Substitutions in a minibinder against CitB

The target is the transcriptional regulatory protein CitB from Gammaproteobacteria.

Target sequence: MDSITTLIVEDEPMLAEILVDTIKLFPQFSIVGIADKLESAKKQIRLYQPQLILLDNFLPDGKGIDLIRHTISTNYTGRIIFHYRRQS

Starting binder sequence: METLEERRERKKRKVIKYLGFMDFLPQVLDAFPELKKENGYIDDEEYKKERKRAKKIARRQRKRVLELALKALEELLEVEEELEEEEEQ

The two are predicted to dock like this:
């Protein structure tokens, strides 16, 4: 049985560590990479074709919504978990 | 060289990011049992147990995030105090 390959997109090291520790509690998931920037995330999506992306909202070189736009334009078929706050 | 005002803004963004992550982490963990079922790792009976386990883990990991958020808030308040002292001079 193949694992669910996971890319973490998070620029805060302590939060990335919490996600890593959390995912390690679920052996059906594997971490293929951690991206701390939008551009690194785009490259790693292309390289690893992860089945799951855990996406924080703000990155130093852009917003999480910008990564979502990129995945749509490149026809990414995996699952993205993204927390977005609406103002109203 | 970072000014005191730039440090305040950086510390403020960190507080906001950590508090937002407290909402993000349960969303991640709520999705894990669904993803396991979709990928054939668990059936409908196992799903209920997996949801309970995921929620327990989420509570534990949220406490770690809360501790980080409280530390970041303390650091922000220290910078705010320094700014107030600077304005008095």

Nothing here has been measured: the structures and the outcomes are all computed predictions.

The first variant gives the binder threonine in place of Lys17, glutamine in place of Arg53 and methionine in place of Ile57. In short, the prediction is far worse, and the starting design remains the baseline. Lys17 forms salt bridges with the target's Glu10, Asp11 and Asp56, which the short, neutral threonine loses. Gln53 drops a hydrogen bond to the backbone of target Leu25, while Met57 packs much as isoleucine does. Abandoning the acidic cluster is my main suspect, though it is not tested alone.

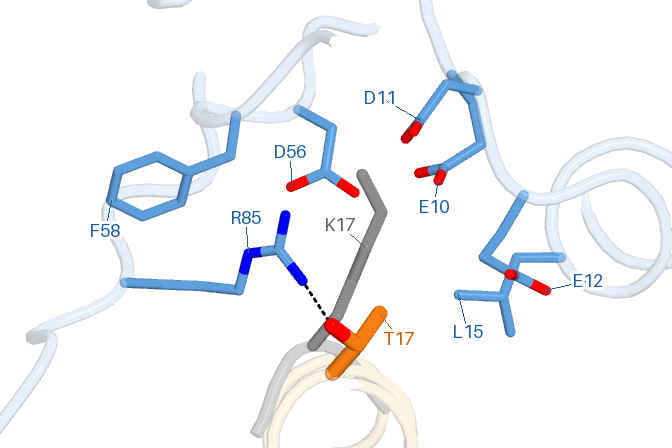
Threonine (orange) in place of Lys17 (gray), with target residues in blue, including Glu10, Asp11 and Asp56. Only one of the repeated predictions is pictured each time, with dashes for its possible hydrogen bonds; the text follows the consensus of the predictions, so the two can differ.

The variant with aspartate in place of Ile16, histidine in place of Lys17 and methionine in place of Lys36 is predicted to be a stronger binder than the baseline. His17 trades the salt bridges for hydrogen bonds to target Glu10 and Asp56 and lies against target Phe58, so this pocket may need a polar partner more than a full charge. Asp16 only grazes target Arg85, and Met36 stays against target Gln28 and Phe29. All three substitutions carry forward.

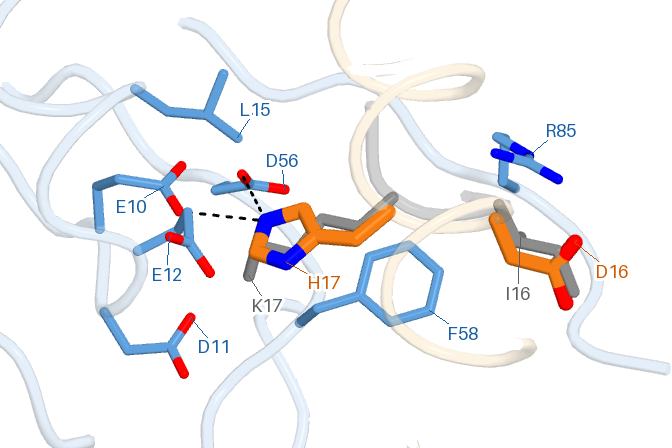
Histidine in place of Lys17 and aspartate in place of Ile16, with target Glu10, Asp56, Phe58 and Arg85.

With phenylalanine in place of Tyr18, glutamate in place of Gln27, tyrosine in place of Val28 and glutamine in place of Met36, the binder is predicted to bind more weakly. Positions 18 and 27 lose their hydrogen bonds to target Glu12 and His83, respectively. Tyr28 reaches more of the hydrophobic surface and Gln36 bonds to target Gln28, but these gains apparently fail to compensate. The baseline stands.

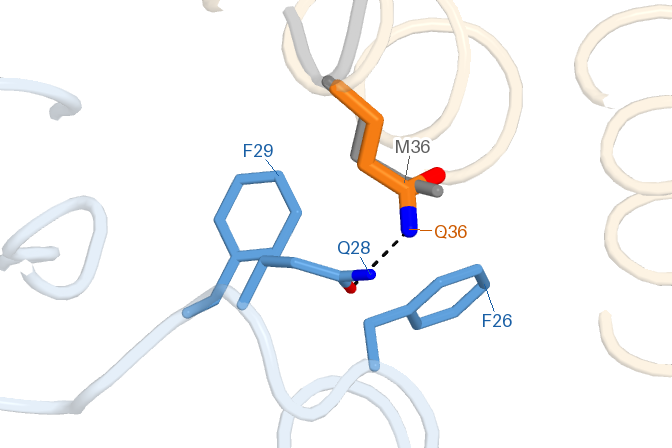
Glutamine in place of Met36, with target Phe26, Gln28 and Phe29.

Upon putting glutamine in place of Asp23, valine in place of Phe32, isoleucine in place of Leu35 and methionine in place of Gln61, the complex is predicted to form about as readily. Val32 lets go of target Ile23 and Met61 loses the hydrogen bond to target Thr22, while Ile35 picks up target Ile4. Gains and losses may cancel, and nothing is kept.

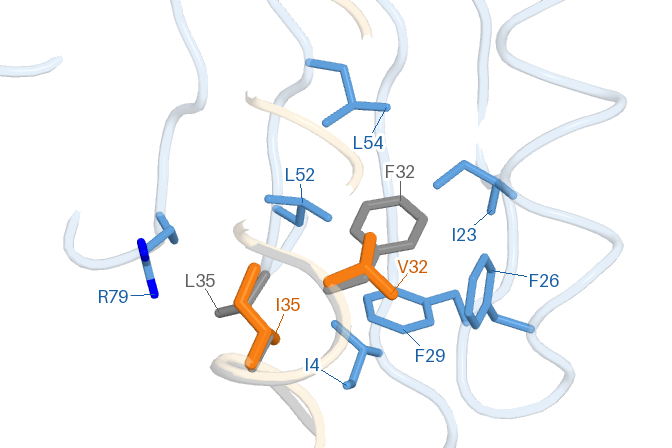
Isoleucine in place of Leu35 and valine in place of Phe32, with target Ile4, Ile23, Phe26 and Phe29.

If lysine goes in place of Glu9, tyrosine in place of Phe24 and methionine in place of Leu35, the binder is expected to bind about equally well. Tyr24 hydrogen-bonds to the target backbone at Leu55 and Ile81 but gives up packing against target Leu54 and Leu55. Met35 adds target Ile4, and position 9 makes no lasting contact either way. The baseline is unchanged.

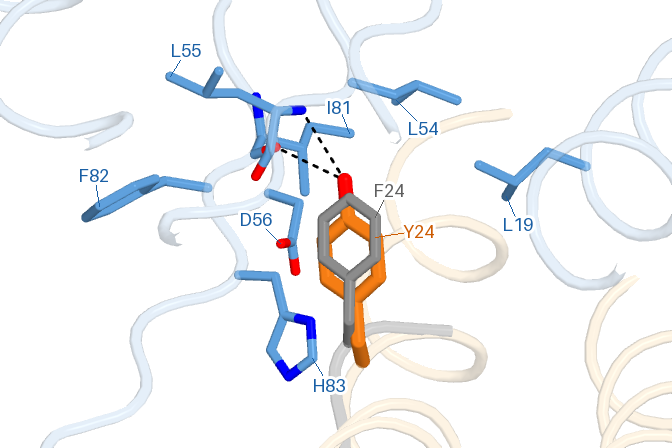
Tyrosine in place of Phe24, with target Leu54, Leu55, Ile81 and His83.

With phenylalanine in place of Leu19, methionine in place of Phe21, isoleucine in place of Phe32 and phenylalanine in place of Leu35, predicted binding is comparable, and the variant is set aside. Met21 still covers target Leu15 and Leu19, Ile32 still meets target Phe26 and Phe29, and Phe35 exchanges target Leu52 for Ile4. These patches seem to accept several hydrophobic shapes.

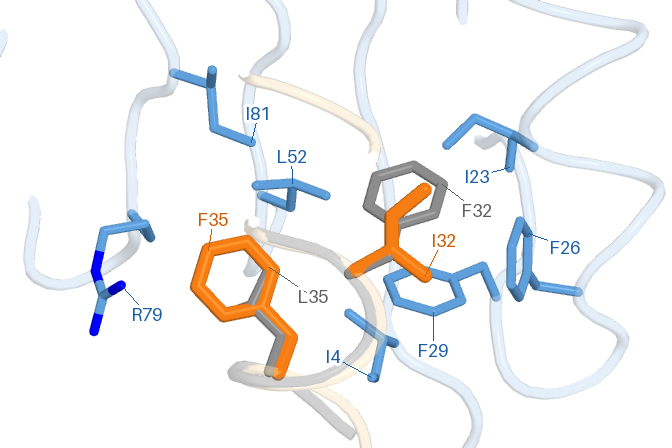
Phenylalanine in place of Leu35 and isoleucine in place of Phe32, with target Ile4, Phe26, Phe29 and Arg79.

If I had to sum up the prediction for tyrosine in place of Asp16, aspartate in place of Leu19 and asparagine in place of Tyr41 in a word, it would be neutral. Tyr16 settles against target Phe58, Arg85 and Gln87, and Asp19 pairs with that arginine, while the smaller Asn41 loses target Ile4. The added contacts bring no clear net benefit, so the baseline stays.

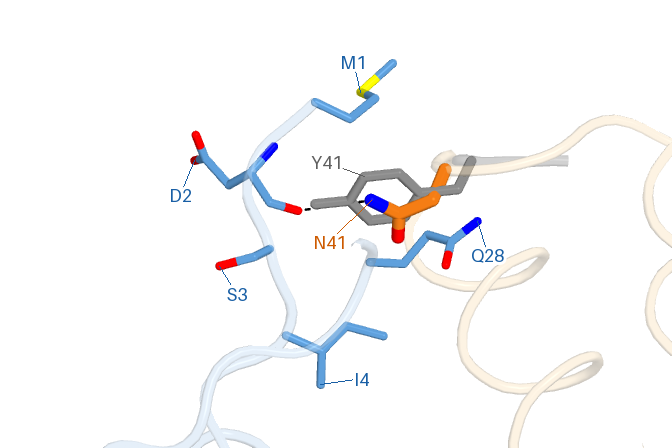
Asparagine in place of Tyr41, with target Met1, Asp2, Ile4 and Gln28.

The variant with glutamate in place of Phe21, isoleucine in place of Val28 and phenylalanine in place of Met36 is modelled as a weaker binder and is dropped. Glu21 loses target Leu19 and brings a negative charge close to target Glu10 and Asp56. Repulsion is a plausible cause, since Ile28 keeps target Leu54 and Phe36 actually broadens its packing.

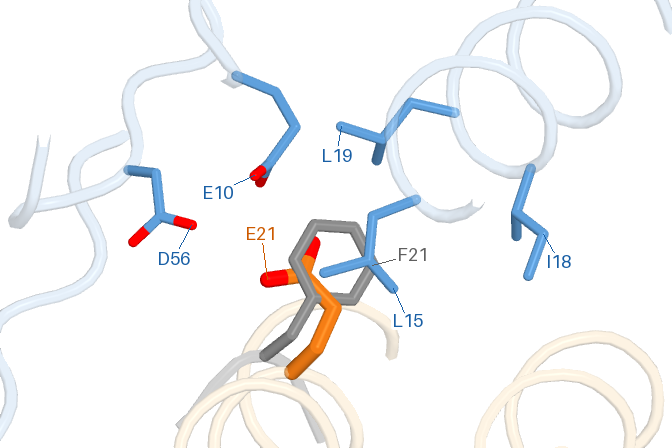
Glutamate in place of Phe21, with target Glu10, Leu15, Leu19 and Asp56.

Following the introduction of glutamate in place of Asp16, tyrosine in place of His17 and leucine in place of Val28, the binder is predicted to bind more weakly. Tyr17 preserves the hydrogen bonds to target Glu10 and Asp56 but loses target Phe58. Leu28 gains target Ile81, while the binder's nearby Phe24 comes off target Leu54 and Leu55. The larger side chains may disturb the fit, and none is kept.

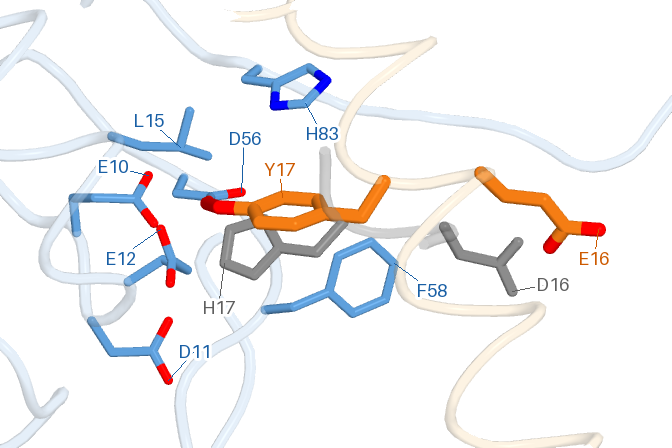
Tyrosine in place of His17 and glutamate in place of Asp16, with target Glu10, Asp56 and Phe58.

With alanine in place of Tyr18, leucine in place of Phe24, isoleucine in place of Leu35 and valine in place of Arg53, the complex is predicted to form less readily. Ala18 no longer reaches target Glu12 or Leu15, and Val53 releases target Leu25 and Phe26. Leu24 holds the target strand from Ile81 to His83 but loses its Leu54 and Leu55 contacts. Any of these truncations could contribute, and the baseline holds.

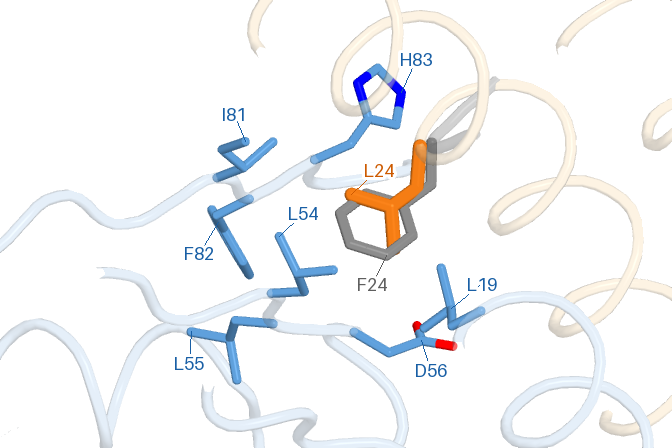
Leucine in place of Phe24, with target Leu54, Leu55, Ile81 and His83.

Given methionine in place of Gln27, phenylalanine in place of Glu38, valine in place of Glu50 and phenylalanine in place of Leu68, the binder is expected to bind about as well as before. Met27 loses the hydrogen bond to target His83 and Phe38 the salt bridge to target Arg79, while Phe68 adds packing against target Ile18. Neither polar contact looks essential. The variant is not adopted.

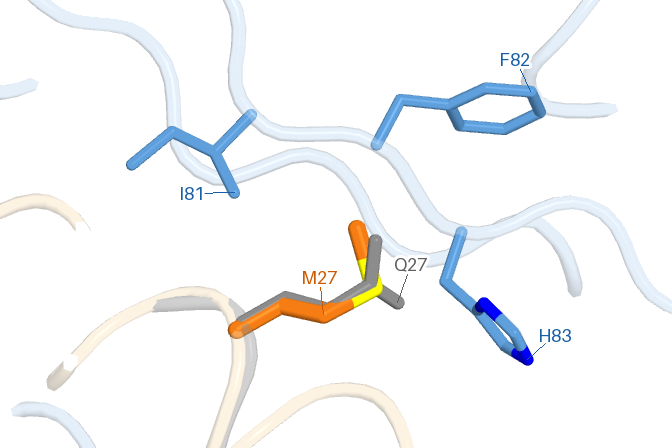
Methionine in place of Gln27, with target Ile81, Phe82 and His83.

If serine goes in place of Gly20, valine in place of Phe32, histidine in place of Tyr41 and alanine in place of Val65, binding is predicted to be better. Glycine hardly engages the target, whereas Ser20 hydrogen-bonds to target His83 through both side chain and backbone and rests against target Arg85. The binder's His17 also gains a bond to that arginine. His41 preserves the tyrosine's contacts, while Val32 and Ala65 shed target Ile23 and Leu15, respectively. The network around Ser20 is an attractive explanation, though unproven, and all four substitutions enter the baseline.

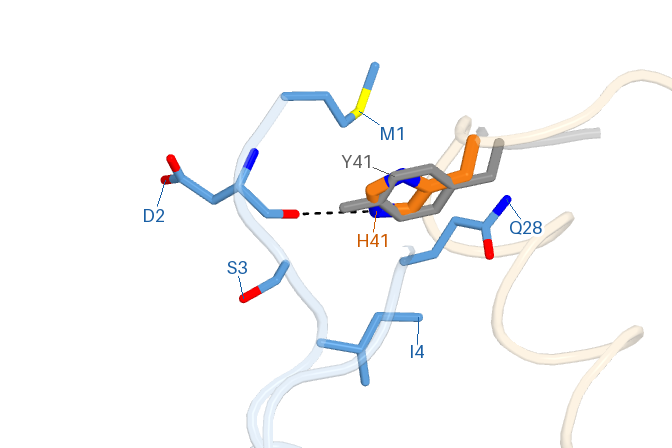
Histidine in place of Tyr41, with target Met1, Asp2, Ile4 and Gln28.

For phenylalanine in place of Leu25, glutamine in place of Leu35 and arginine in place of Glu38, the prediction is, in a word, neutral. Phe25 extends to target Leu19, and Gln35 exchanges much of its hydrophobic packing for a hydrogen bond to target Arg79. Arg38 turns a salt bridge with that same arginine into a close approach of like charges. The effects may offset one another, and the baseline stays.

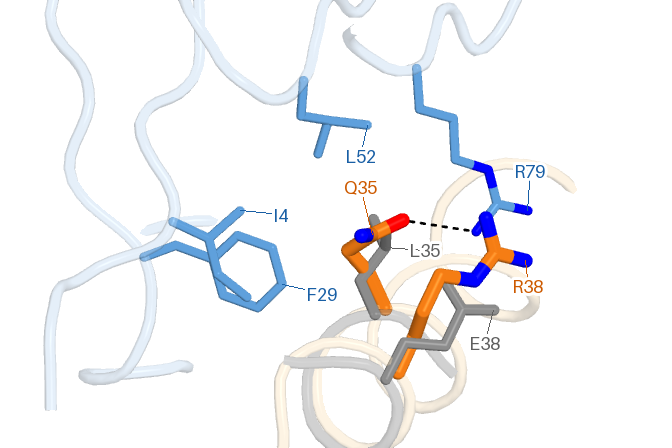
Glutamine in place of Leu35 and arginine in place of Glu38, with target Ile4, Phe29, Leu52 and Arg79.

The variant with tyrosine in place of Arg13, tyrosine in place of Phe24, arginine in place of Ala54 and glutamine in place of Arg64 is computed to be a weaker binder and is discarded. Tyr13 bonds to target Arg85, Tyr24 again bonds to the target backbone, and Arg54 finds no stable partner. Gln64 loses the salt bridge to target Asp21 and most of the contact with target Ile18, which seems the likeliest cost.

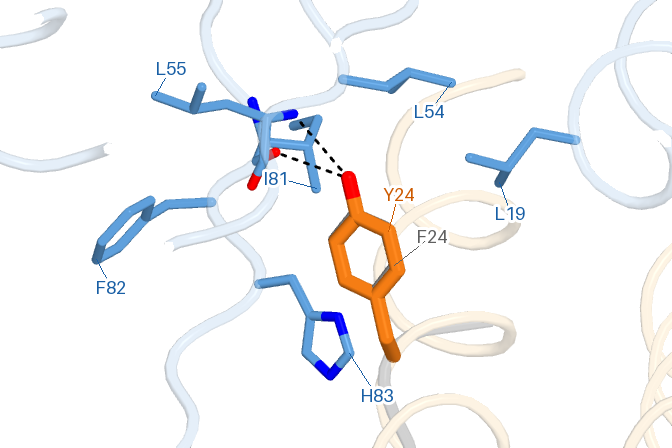
Tyrosine in place of Phe24, with target Leu19, Leu55, Ile81 and Phe82.

With glutamine in place of both Leu35 and Glu38, and tyrosine in place of Asn39, the binder is predicted to bind about as strongly as before. Gln35 loses target Leu52, and Tyr39 trades a hydrogen bond to target Gln51 for packing. Gln38 leaves target Arg79, but the binder's Glu34 takes up the salt bridge, perhaps covering the loss. Nothing carries forward.

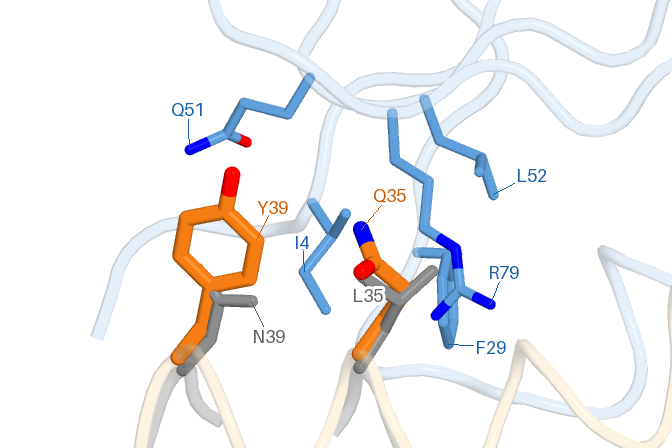
Glutamine in place of Leu35 and tyrosine in place of Asn39, with target Ile4, Phe29, Gln51 and Arg79.

Upon putting glutamate in place of Ala31, threonine in place of Val32 and aspartate in place of Glu38, the complex is expected to form less readily. Glu31 gains a salt bridge to target Arg79 as the shorter Asp38 loses it, and Thr32 slips off target Phe26. I suspect that polar groups at 31 and 32 suit this largely hydrophobic surface poorly. The baseline is retained.

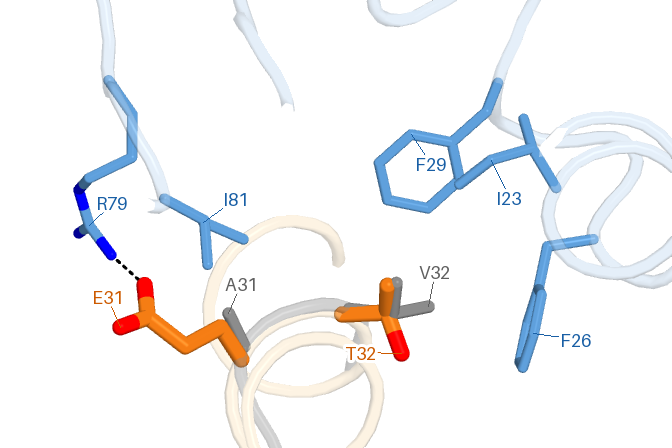
Threonine in place of Val32 and glutamate in place of Ala31, with target Phe26, Phe29, Arg79 and Ile81.

If tyrosine goes in place of Phe24, valine in place of Leu35, lysine in place of Glu50 and asparagine in place of Arg64, the binder is predicted to bind worse, so the baseline stands. Val35 swaps target Leu52 for Ile4, and Asn64 loses target Ile18 and Asp21. Tyr24 repeats its backbone bonds and has already appeared in a neutral variant, so suspicion again falls on removing Arg64.

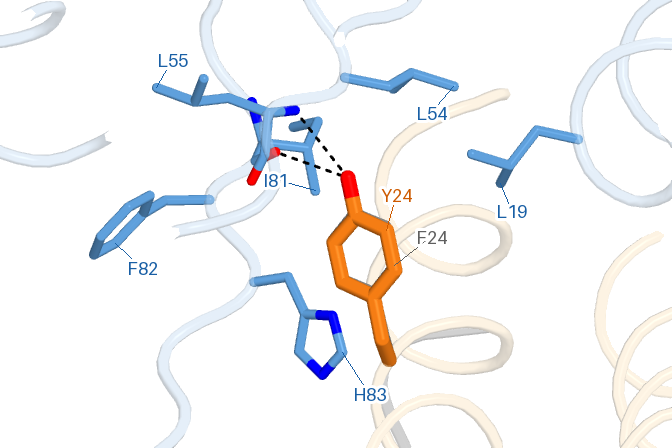
Tyrosine in place of Phe24, with target Leu19, Leu55, Ile81 and His83.

With valine in place of Leu25, phenylalanine in place of Glu50 and methionine in place of Arg60, binding is expected to be poorer, and the variant is dropped. The shorter Val25 only brushes target Ile18, Phe50 gains target Phe26, and position 60 has little contact to lose. Looser packing at 25 may matter, but the contacts give no firm explanation.

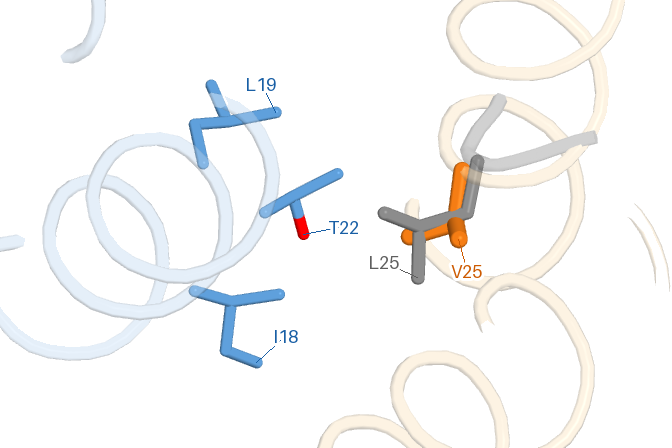
Valine in place of Leu25, with target Ile18, Leu19 and Thr22.

My one-word summary of the prediction for alanine in place of Phe21, tyrosine in place of Phe24, isoleucine in place of Val28 and methionine in place of Leu35 is neutral. Ala21 keeps only target Leu15, while Tyr24 bonds to the backbone of target Leu55, and Ile28 and Met35 add target Ile81 and Ile4, respectively. That fits the idea that glutamate's trouble at 21 lies more in its charge than in the missing ring. The baseline is unchanged.

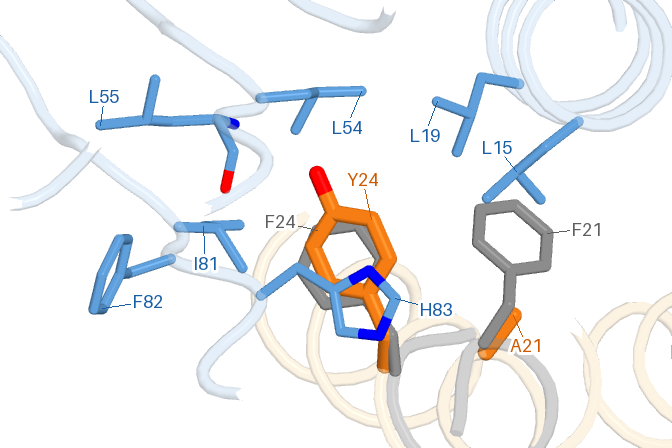
Tyrosine in place of Phe24 and alanine in place of Phe21, with target Leu15, Leu19, Leu55 and His83.

The best design overall carries Asp16, His17, Ser20, Val32, Met36, His41 and Ala65, and is predicted to be a far better binder than the start, with a confidently modelled interface.

Final sequence: METLEERRERKKRKVDHYLSFMDFLPQVLDAVPELMKENGHIDDEEYKKERKRAKKIARRQRKRALELALKALEELLEVEEELEEEEEQ

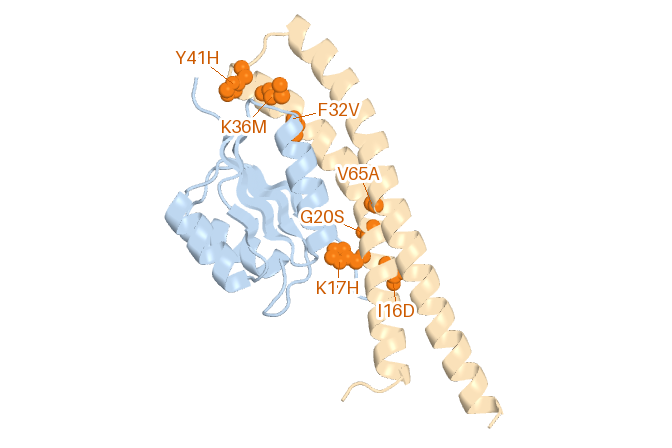
The final complex, with the target pale blue, the binder pale orange and the side chains that differ from the start as orange spheres.

What the predictions favor, bearing in mind that no substitution is tested alone, is a first helix with polar contacts followed by a hydrophobic stripe. At the polar end, the binder's His17 bonds to target Glu10 and Arg85, Tyr18 to target Glu12, and Ser20 to target His83. Along the stripe, binder positions 21, 24, 25, 28, 29, 31 and 32 cover the target from Leu15 to Phe29 and its strands around Leu54 and Ile81. The preferred pattern is an aromatic ring at 24, leucine or phenylalanine at 25, and compact nonpolar residues at 28 and 31, with valine sufficient at 32. On the second helix, the predictions favor keeping Arg53 against the backbone of target Leu25 and Arg64 against target Asp21, since every variant replacing either fares worse.

Binder positions 35 and 38 are more forgiving, and extra contacts alone do not guarantee a predicted gain. The predictions argue against threonine or tyrosine at 17, losing the tyrosine at 18, an acid at 21 beside the target's carboxylates, a shortened side chain at 25, and polar residues at 31 and 32 together.